What a nanobody needs to grip the glycine cleavage H protein

The target is glycine cleavage system H protein 1 from *Pseudomonas aeruginosa*, a small protein whose family carries a lipoyl arm that shuttles intermediates between the enzymes that break down glycine. The sequence used here may be one domain of it.

Target sequence: MSKLRFTTDHEWLRQDDDGLLTVGITAYAQDALGDVVFVQLPELGEHAAGSEVAVLESVKAASNILMPLDGEVVAINDALPDAPELVNQDPLGEAWFFRFRPADAGAWEKLLDQAAYDRLLNANADA

The binder is a nanobody, a single antibody domain that usually reaches its target through three loops, CDR1, CDR2 and CDR3. Residues are numbered sequentially along each chain, not by an antibody scheme.

Starting design: EVQLVESGGGLVQAGGSLRLSCVASGISISDDAMAWYRQPPGNERDWVATILLGITKYADSVKGRFTVSRDNAKNTLYLQMNSLEPEDTATYYCWDLYDDIWGQGTLVTVSS

In silico complex, binder last:
């Protein structure tokens, strides 16, 4: 099974051991934002799906990160506020944002797999 | 046979409302990522709205006026369109992103 899933808000999720999910933004999202200069990470604890849990600011724009599923944030990447350029340099690796325990483990299966995410990107790119 | 069928389109005056339906058969859409797109006459297909696991997103041009919802018992996706403007005139399509299935579309015409 794939360990990587996506939201329609251009977040990636990785299923880790122990049932935690790690969250970051896709290569598409960081490219659309441009040079990231500020990251505000979520508070630990419970967050409802769709709530605004993080802020990214680039030289071009500000964007909010939405909580992808109901769950409990248990870890944040403390390196990001000190080095926001990591979001551009390694969005799928070093620039993870937070880890959380989903309230419903079954929700993982409903997220977009890579093929569905690629279709979303292609449909929006058709001109 | 797997298909999505849109309905509810028609002619409406500016300021009016319509509710579009997208009925799925041959598949369940209750947990699928779904979207509404529209194609104005002579123009490109534009994104309108997306729903995934209860989280909805809207294009800026329709935000506050359009609402996506889903009735799992009827295997149906809805688009409630309020405060319609002539610029909303288009053929509206539903799309199941996970299964990559598009409906055939329903025409909405908004007169001034």
């Amino acid at each position: 099974m794939s360990k990587l899933r996506f939201t329609t808000d251009h977040e990636w999720l990785r299923q880790d051991d122990d049932g935690l999910l790690t969250v970051g933004i896709t290569a598409y999202a960081q490219d659309a934002l441009g040079d990231v200069v500020f990251v505000q990470l979520p508070e630990l604890g419970e967050h409802a799906a769709g709530s605004e849990v993080a802020v990214l600011e680039s030289v071009k724009a500000a964007s909010n990160i939405l909580m992808p599923l109901d769950g409990e944030v248990v870890a944040i990447n403390d390196a990001l506020p000190d080095a926001p350029e990591l979001v551009n340099q390694d969005p799928l690796g070093e620039a993870w944002f937070f880890r959380f325990r989903p309230a419903d483990a079954g929700a993982w299966e409903k997220l977009l797999d890579q093929a569905a995410y690629d279709r979303l990107l292609n449909a929006n790119a058709d001109a | 046979e797997v298909q999505l069928v849109e309905s509810g389109g028609g002619l409406v005056q500016a300021g009016g409302s319509l509710r579009l339906s997208c009925v799925a058969s041959g598949i369940s859409i209750s947990d699928d990522a779904m979207a509404w797109y529209r194609q104005p006459p002579g123009n490109e297909r534009d994104w309108v709205a997306t729903i995934l696991l209860g989280i909805t997103k809207y294009a800026d041009s329709v935000k506050g006026r359009f609402t996506v919802s889903r009735d799992n018992a009827k295997n149906t996706l809805y688009l409630q369109m309020n405060s319609l403007e002539p610029e909303d005139t288009a053929t509206y399509y539903c799309w199941d992103l996970y299964d990559d299935i598009w409906g055939q579309g329903t025409l909405v015409t908004v007169s001034s």

In the modelled complex, CDR1 and CDR3 face the helical, C-terminal part of the target, while CDR2 reaches across to a strand and nearby loops. In CDR1, Asp31 pairs its negative charge with the target's Lys110. In CDR2, Thr50 and Leu52 sit near the target's Thr7 and Thr8, Leu53 rests on Lys110, Ile55 covers Ala49 and Gly50, and Lys57 forms a salt bridge with Asp9. In CDR3, Trp95 lies against Arg119, Leu120 and Ala123, while the backbones of Leu97 and Tyr98 hydrogen-bond to Arg119, which Asp100 also touches. From the framework, Tyr37 reaches Ala123 and Asn124.

Nothing here was measured: the structures are computed, and the effect of each sequence change is read from how a structure prediction model rates the interface. Each design changes the reference, meaning the best-rated sequence so far.

Suppose there is only budget for variants that improve binding. Does Asp31Phe qualify? In the reference, Asp31 in CDR1 lies against the target's Lys110 and forms a salt bridge with it. It doesn't qualify; predicted binding goes down, and the reference stays. The model no longer settles on a definite placement for the nanobody, so there are no new contacts to read. A likely reason is that phenylalanine has no charge with which to answer the lysine.

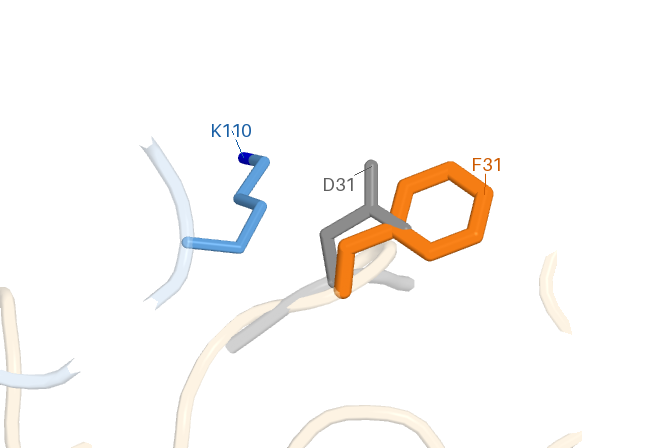
Asp31Phe up close, with the old side chain in gray, the new one in orange and the target's Lys110 in blue. Each close-up shows one of several predicted models, with close polar atoms joined by dashes; some don't hold up in repeat predictions, and the text doesn't count them.

Should Tyr98Gln be avoided? Tyr98 is in CDR3, where its backbone hydrogen-bonds to the target's Arg119. No, the replacement boosts predicted binding, and it becomes the new reference. The backbone bond remains, and the glutamine side chain adds a hydrogen bond to the backbone of Lys110. Nearby, Leu97 now touches Leu112 and Asp100 forms a salt bridge with Arg119. Perhaps a slimmer, more flexible side chain than tyrosine's bulky ring lets CDR3 settle more closely.

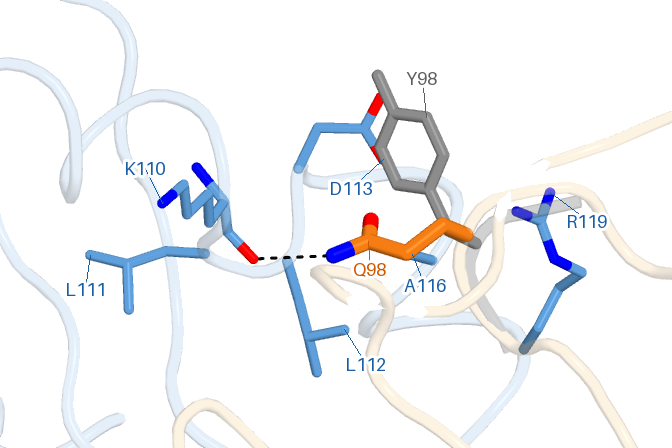
Tyr98Gln up close, with the target's Lys110, Leu111, Leu112, Asp113, Ala116 and Arg119.

Is Asp100Leu a gain-of-affinity substitution? Asp100, near the end of CDR3, now both touches the target's Arg119 and forms a salt bridge with it. No, the replacement sharply reduces predicted affinity, so the reference is unchanged. The modelled pose is lost, and with it any view of what the leucine would do. The probable cause is the missing negative charge, which leaves the arginine without its partner.

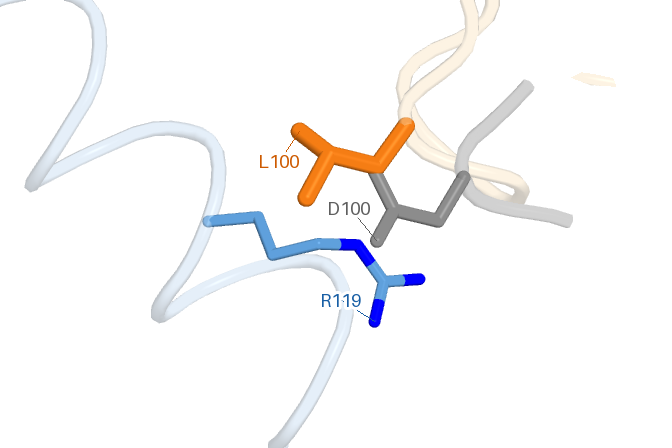
Asp100Leu up close, with the target's Arg119.

Would Lys57Leu earn a place among variants chosen only for better binding? Lys57, in CDR2, packs against the target's Asp9 and forms a salt bridge with it. It qualifies; predicted binding goes up, and this design becomes the reference. Leu57 gives up the salt bridge but touches both Thr8 and Asp9, while neighboring Thr50 gains a hydrogen bond to Thr8. It seems that a greasy side chain is worth more here than the charge pair, perhaps because this spot is only partly open to water.

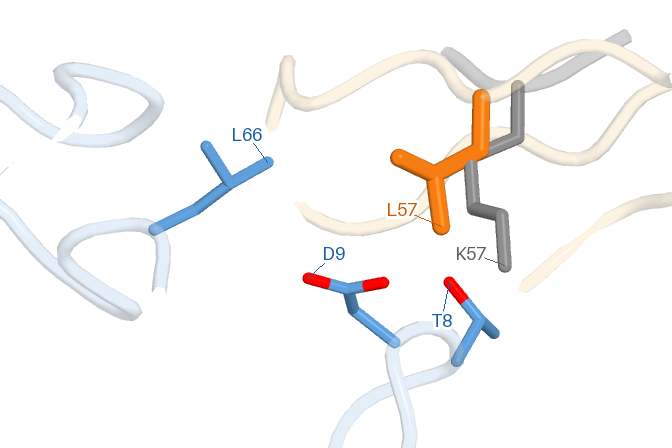
Lys57Leu up close, with the target's Thr8, Asp9 and Leu66.

Should Asp100Thr be avoided? The aspartate still holds its salt bridge with the target's Arg119, and threonine is a smaller step away from it than leucine, being polar. Yes, predicted binding drops steeply, and the reference stays. Again the model finds no dependable placement. Polarity alone does not appear to be enough; what threonine lacks, like leucine, is the negative charge.

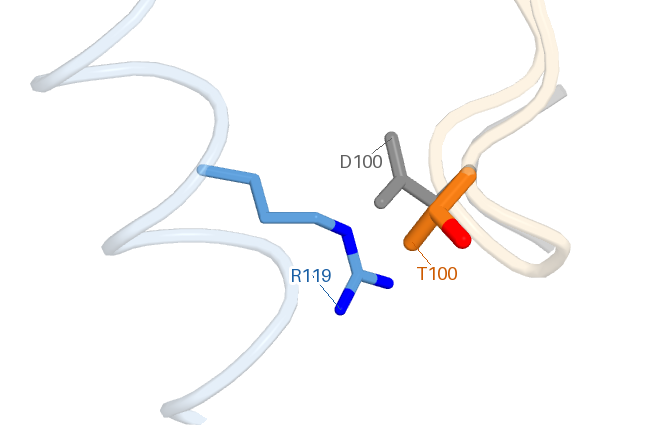
Asp100Thr up close, laid onto the earlier design's pose, with the target's Arg119.

Is Ala33Ser a gain-of-affinity substitution? Ala33 sits in CDR1 and makes only slight contact with the target's Thr8 and Leu112. No, it is predicted to reduce affinity by a wide margin, and the reference is kept. The confident pose disappears. Serine adds just one hydroxyl group, and contacts this light do not explain so large a loss. A polar group may be unwelcome in a snug spot, but that is a tentative reading.

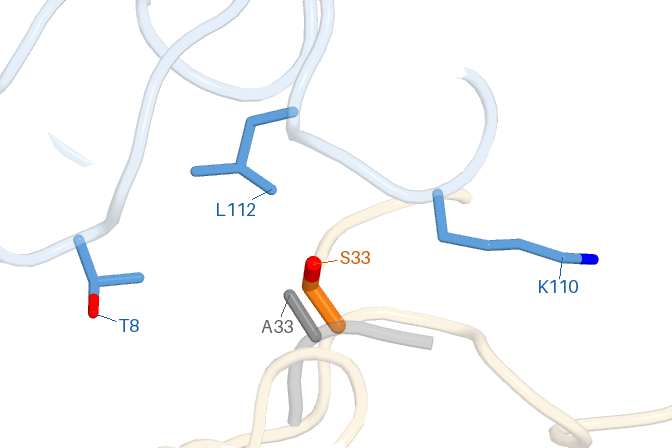
Ala33Ser up close, with the target's Thr8, Lys110 and Leu112.

With money only for improvements, does Leu57Ile make the list? The leucine carried forward in CDR2 touches the target's Thr8 and Asp9. It doesn't; predicted binding is essentially flat, so the reference remains. Ile57 keeps its contact with Asp9 but loses the one with Thr8. Since both side chains are greasy and equal in size, the likely lesson is that this position cares more about hydrophobic character than about exact branching.

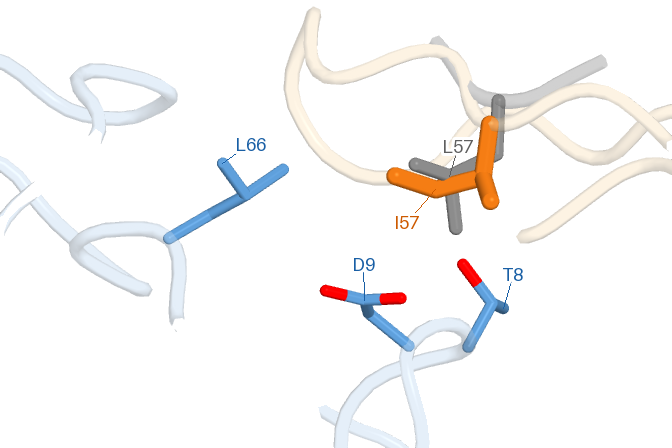
Leu57Ile up close, with the target's Thr8, Asp9 and Leu66.

Should Asp31Ser be avoided? Asp31 still forms its salt bridge with the target's Lys110, and serine is small and polar where phenylalanine was large and greasy. Yes, predicted binding drops, and the reference stands. Here the pose survives: Ser31 still touches Lys110, but the salt bridge is gone, and Leu97 in CDR3 loses its contact with Leu112. Two very different uncharged side chains both do worse than aspartate, which points to the charge as the feature that matters.

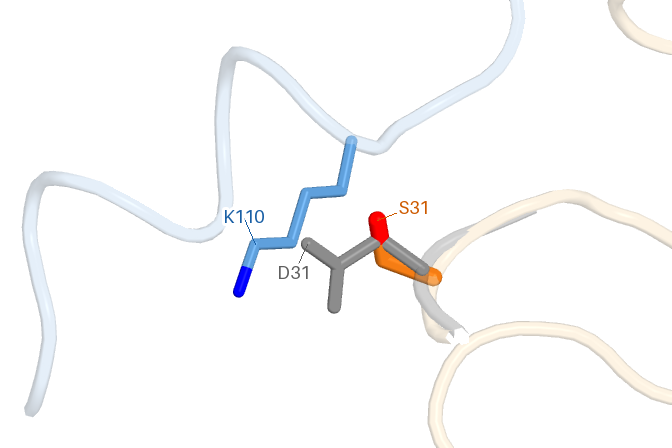
Asp31Ser up close, with the target's Lys110.

Is Leu53Pro a gain-of-affinity substitution? Leu53, in CDR2, lies against the target's Lys110. No, predicted affinity falls heavily, and the reference does not change. No reliable pose is left to inspect. Proline is greasy too, but its ring stiffens the backbone, so a plausible explanation is that CDR2 can no longer take the shape it needs.

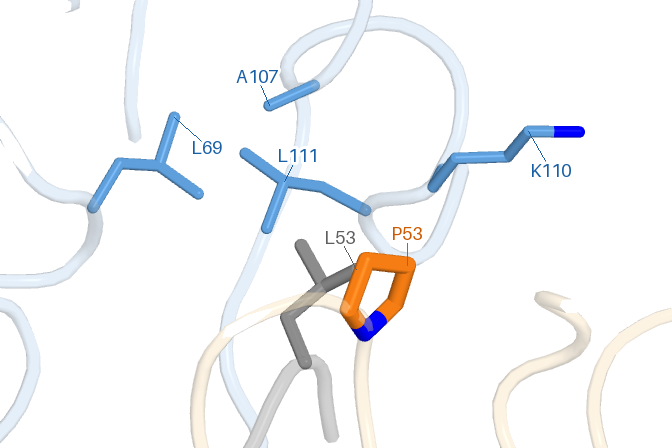
Leu53Pro up close, with the target's Leu69, Ala107, Lys110 and Leu111.

Would Asp100Tyr qualify for a budget reserved for better binders? Asp100 is still paired with the target's Arg119, and tyrosine would offer a large aromatic ring in place of the charge. It doesn't qualify; predicted binding goes far down, and the reference holds. The placement becomes uncertain once more. Greasy, small polar and aromatic replacements have now all done badly here, consistent with a need for negative charge beside the arginine.

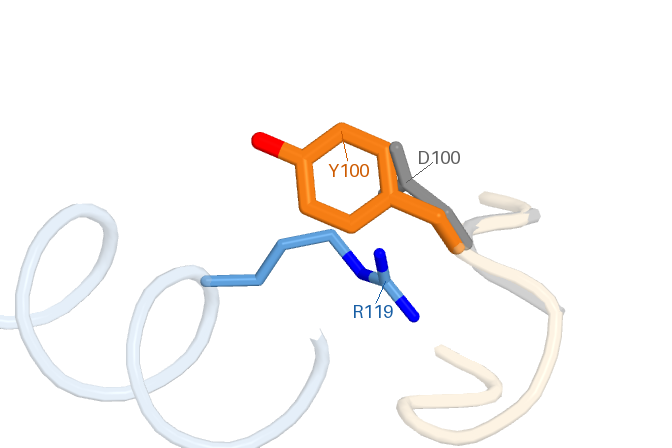
Asp100Tyr up close, laid onto the earlier design's pose, with the target's Arg119.

Should Gln98Met be avoided? In the reference, the Gln98 side chain hydrogen-bonds to the backbone of the target's Lys110, while its own backbone bonds to Arg119. Not necessarily; the replacement is predicted to be about neutral, and the reference stays as it is. Met98 loses the side-chain bond to Lys110, keeps the backbone bond to Arg119 and packs against Leu112. The greasy contact may make up for the lost hydrogen bond, so that bond does not look essential.

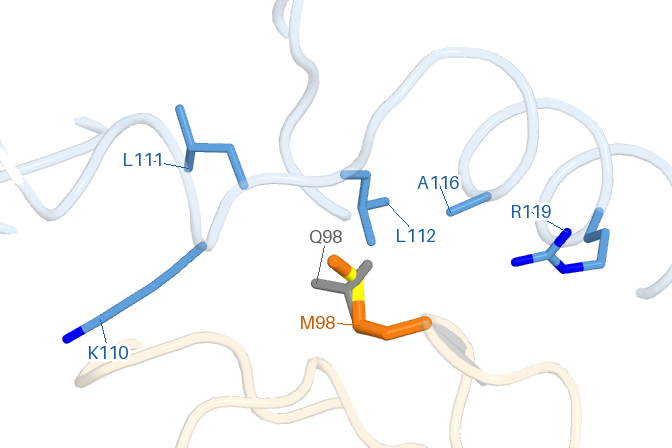
Gln98Met up close, with the target's Lys110, Leu111, Leu112, Ala116 and Arg119.

Is Leu97Ile a gain-of-affinity substitution? Leu97, in CDR3, touches the target's Leu112 and Leu120, and its backbone hydrogen-bonds to Arg119. Yes, predicted affinity improves, and this design becomes the new reference. Ile97 keeps the backbone bond and the contact with Leu112, but trades Leu120 for Ala116. The two side chains are equally greasy, so the difference is probably one of shape, with the branched isoleucine fitting this patch a little better.

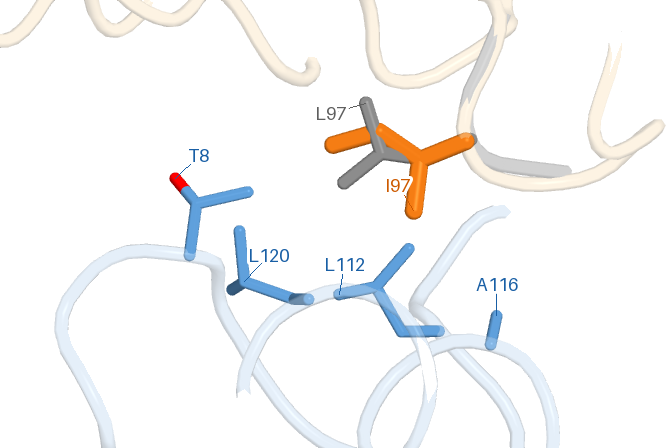
Leu97Ile up close, with the target's Thr8, Leu112, Ala116 and Leu120.

If only improved binding is worth paying for, does Ile97Asn qualify? The newly adopted isoleucine rests on the target's Leu112 and Ala116. It doesn't; predicted binding falls a long way, and the reference is retained. The model gives no trustworthy pose. Asparagine is polar, and burying it against greasy neighbors such as Leu112 and Ala116 is probably costly.

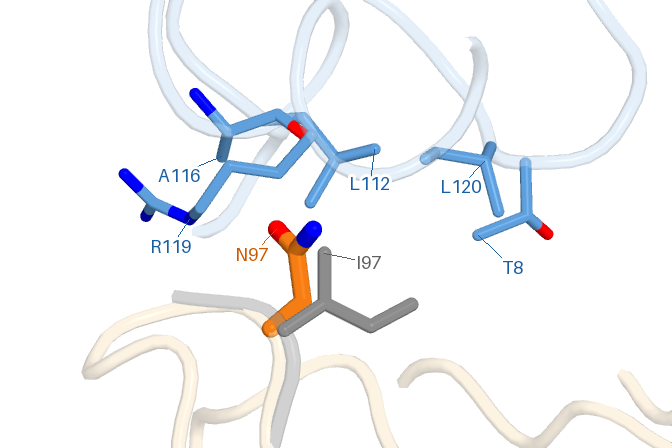
Ile97Asn up close, laid onto the earlier design's pose, with the target's Thr8, Leu112, Ala116, Arg119 and Leu120.

Should Ile55Ser be avoided? Ile55, in CDR2, covers the target's Ala49, Gly50 and Pro68. Yes, predicted binding drops severely, and the reference remains. Ser55 keeps no lasting contact with the target. The side chain is both shorter and more polar than isoleucine, so the likely cost is the loss of a greasy cover over this patch.

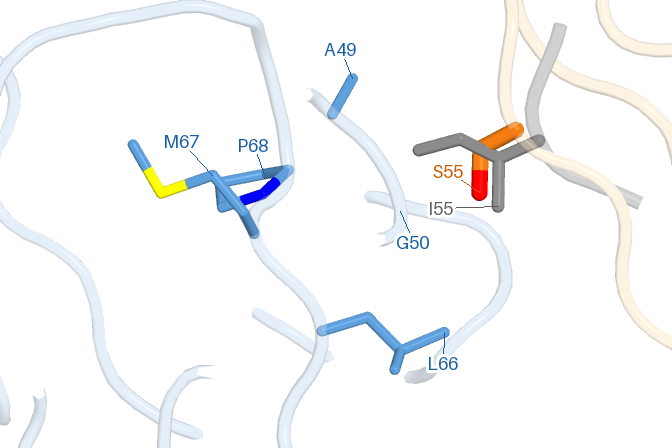
Ile55Ser up close, with the target's Ala49, Gly50, Leu66, Met67 and Pro68.

Is Leu57Gln a gain-of-affinity substitution? Leu57 touches the target's Thr8 and Asp9, and glutamine could reach the same pair with a polar side chain. No, it is predicted to reduce affinity, and the reference stays. Gln57 does hydrogen-bond to both Thr8 and Asp9 while still packing on them, but Thr50 loses its own bond to Thr8. More hydrogen bonds do not mean a better rating here, perhaps because a polar side chain pays more to give up its water.

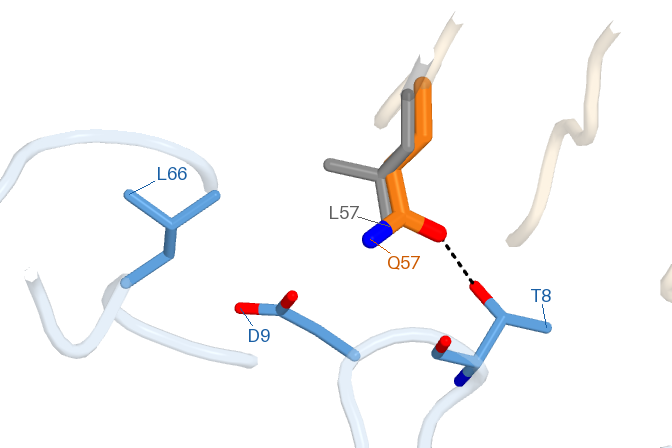
Leu57Gln up close, with the target's Thr8, Asp9 and Leu66.

Does Leu53Phe qualify when only stronger binders are wanted? Leu53 lies on the target's Lys110, and phenylalanine would offer a wider greasy surface. It doesn't; predicted binding goes down, and the reference is kept. Phe53 does reach more of the target, touching Leu69, Ala107 and Lys110, and new contacts appear elsewhere in CDR1 and CDR3. In exchange, Thr50 loses its hydrogen bond to Thr8, Leu52 its contact with Thr8, and Gln98 its side-chain bond to Lys110. The larger ring may push the binder into a less favorable arrangement, though the contacts alone do not settle it.

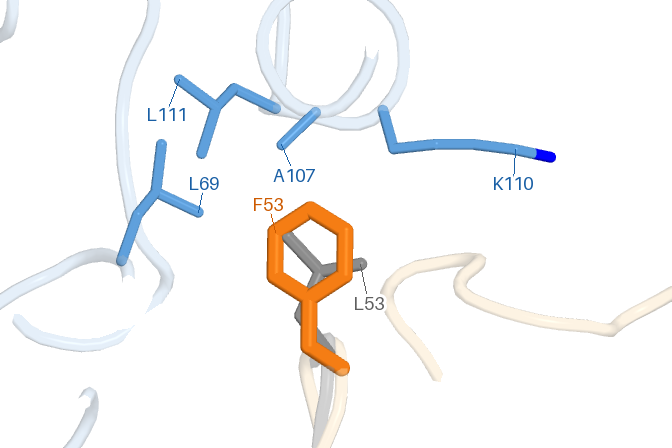
Leu53Phe up close, with the target's Leu69, Ala107, Lys110 and Leu111.

The best design overall is therefore the one carrying Lys57Leu/Leu97Ile/Tyr98Gln, predicted to bind far better than the starting design.

Final design: EVQLVESGGGLVQAGGSLRLSCVASGISISDDAMAWYRQPPGNERDWVATILLGITLYADSVKGRFTVSRDNAKNTLYLQMNSLEPEDTATYYCWDIQDDIWGQGTLVTVSS

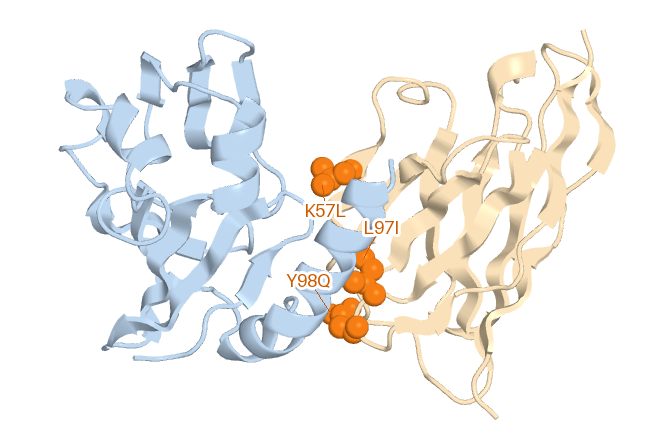
The whole final complex, with the target in pale blue, the binder in pale orange and the side chains that differ from the start as orange spheres.

What does this target want from a binder? The predictions favor negative charge at two points: Asp31 opposite the target's Lys110, and Asp100 beside Arg119. Every uncharged replacement tried at either position is rated worse, and those at Asp100 far worse. Between and around these charges, they favor greasy side chains. Ile55 should cover Ala49, Gly50 and Pro68, and position 97 should stay hydrophobic against Leu112 and Ala116, with isoleucine ahead of leucine and asparagine to be avoided.

Position 57 suits leucine or isoleucine near Thr8 and Asp9; lysine and glutamine both rate below leucine, even though each makes polar contacts. Position 53 favors leucine itself over stiff proline or bulky phenylalanine. Position 98 accepts glutamine or methionine, both preferred to tyrosine, while its backbone keeps hold of Arg119. Ala33 is best left alone, although the reason is unclear. Trp95, Tyr37, Thr50 and Leu52 also touch the target, but they were never varied, so their importance remains untested.

The broader lesson is that contacts should not simply be counted. On this surface, the model rewards well-placed charges and greasy side chains of the right shape, and extra hydrogen bonds or a larger ring can still come with a weaker prediction.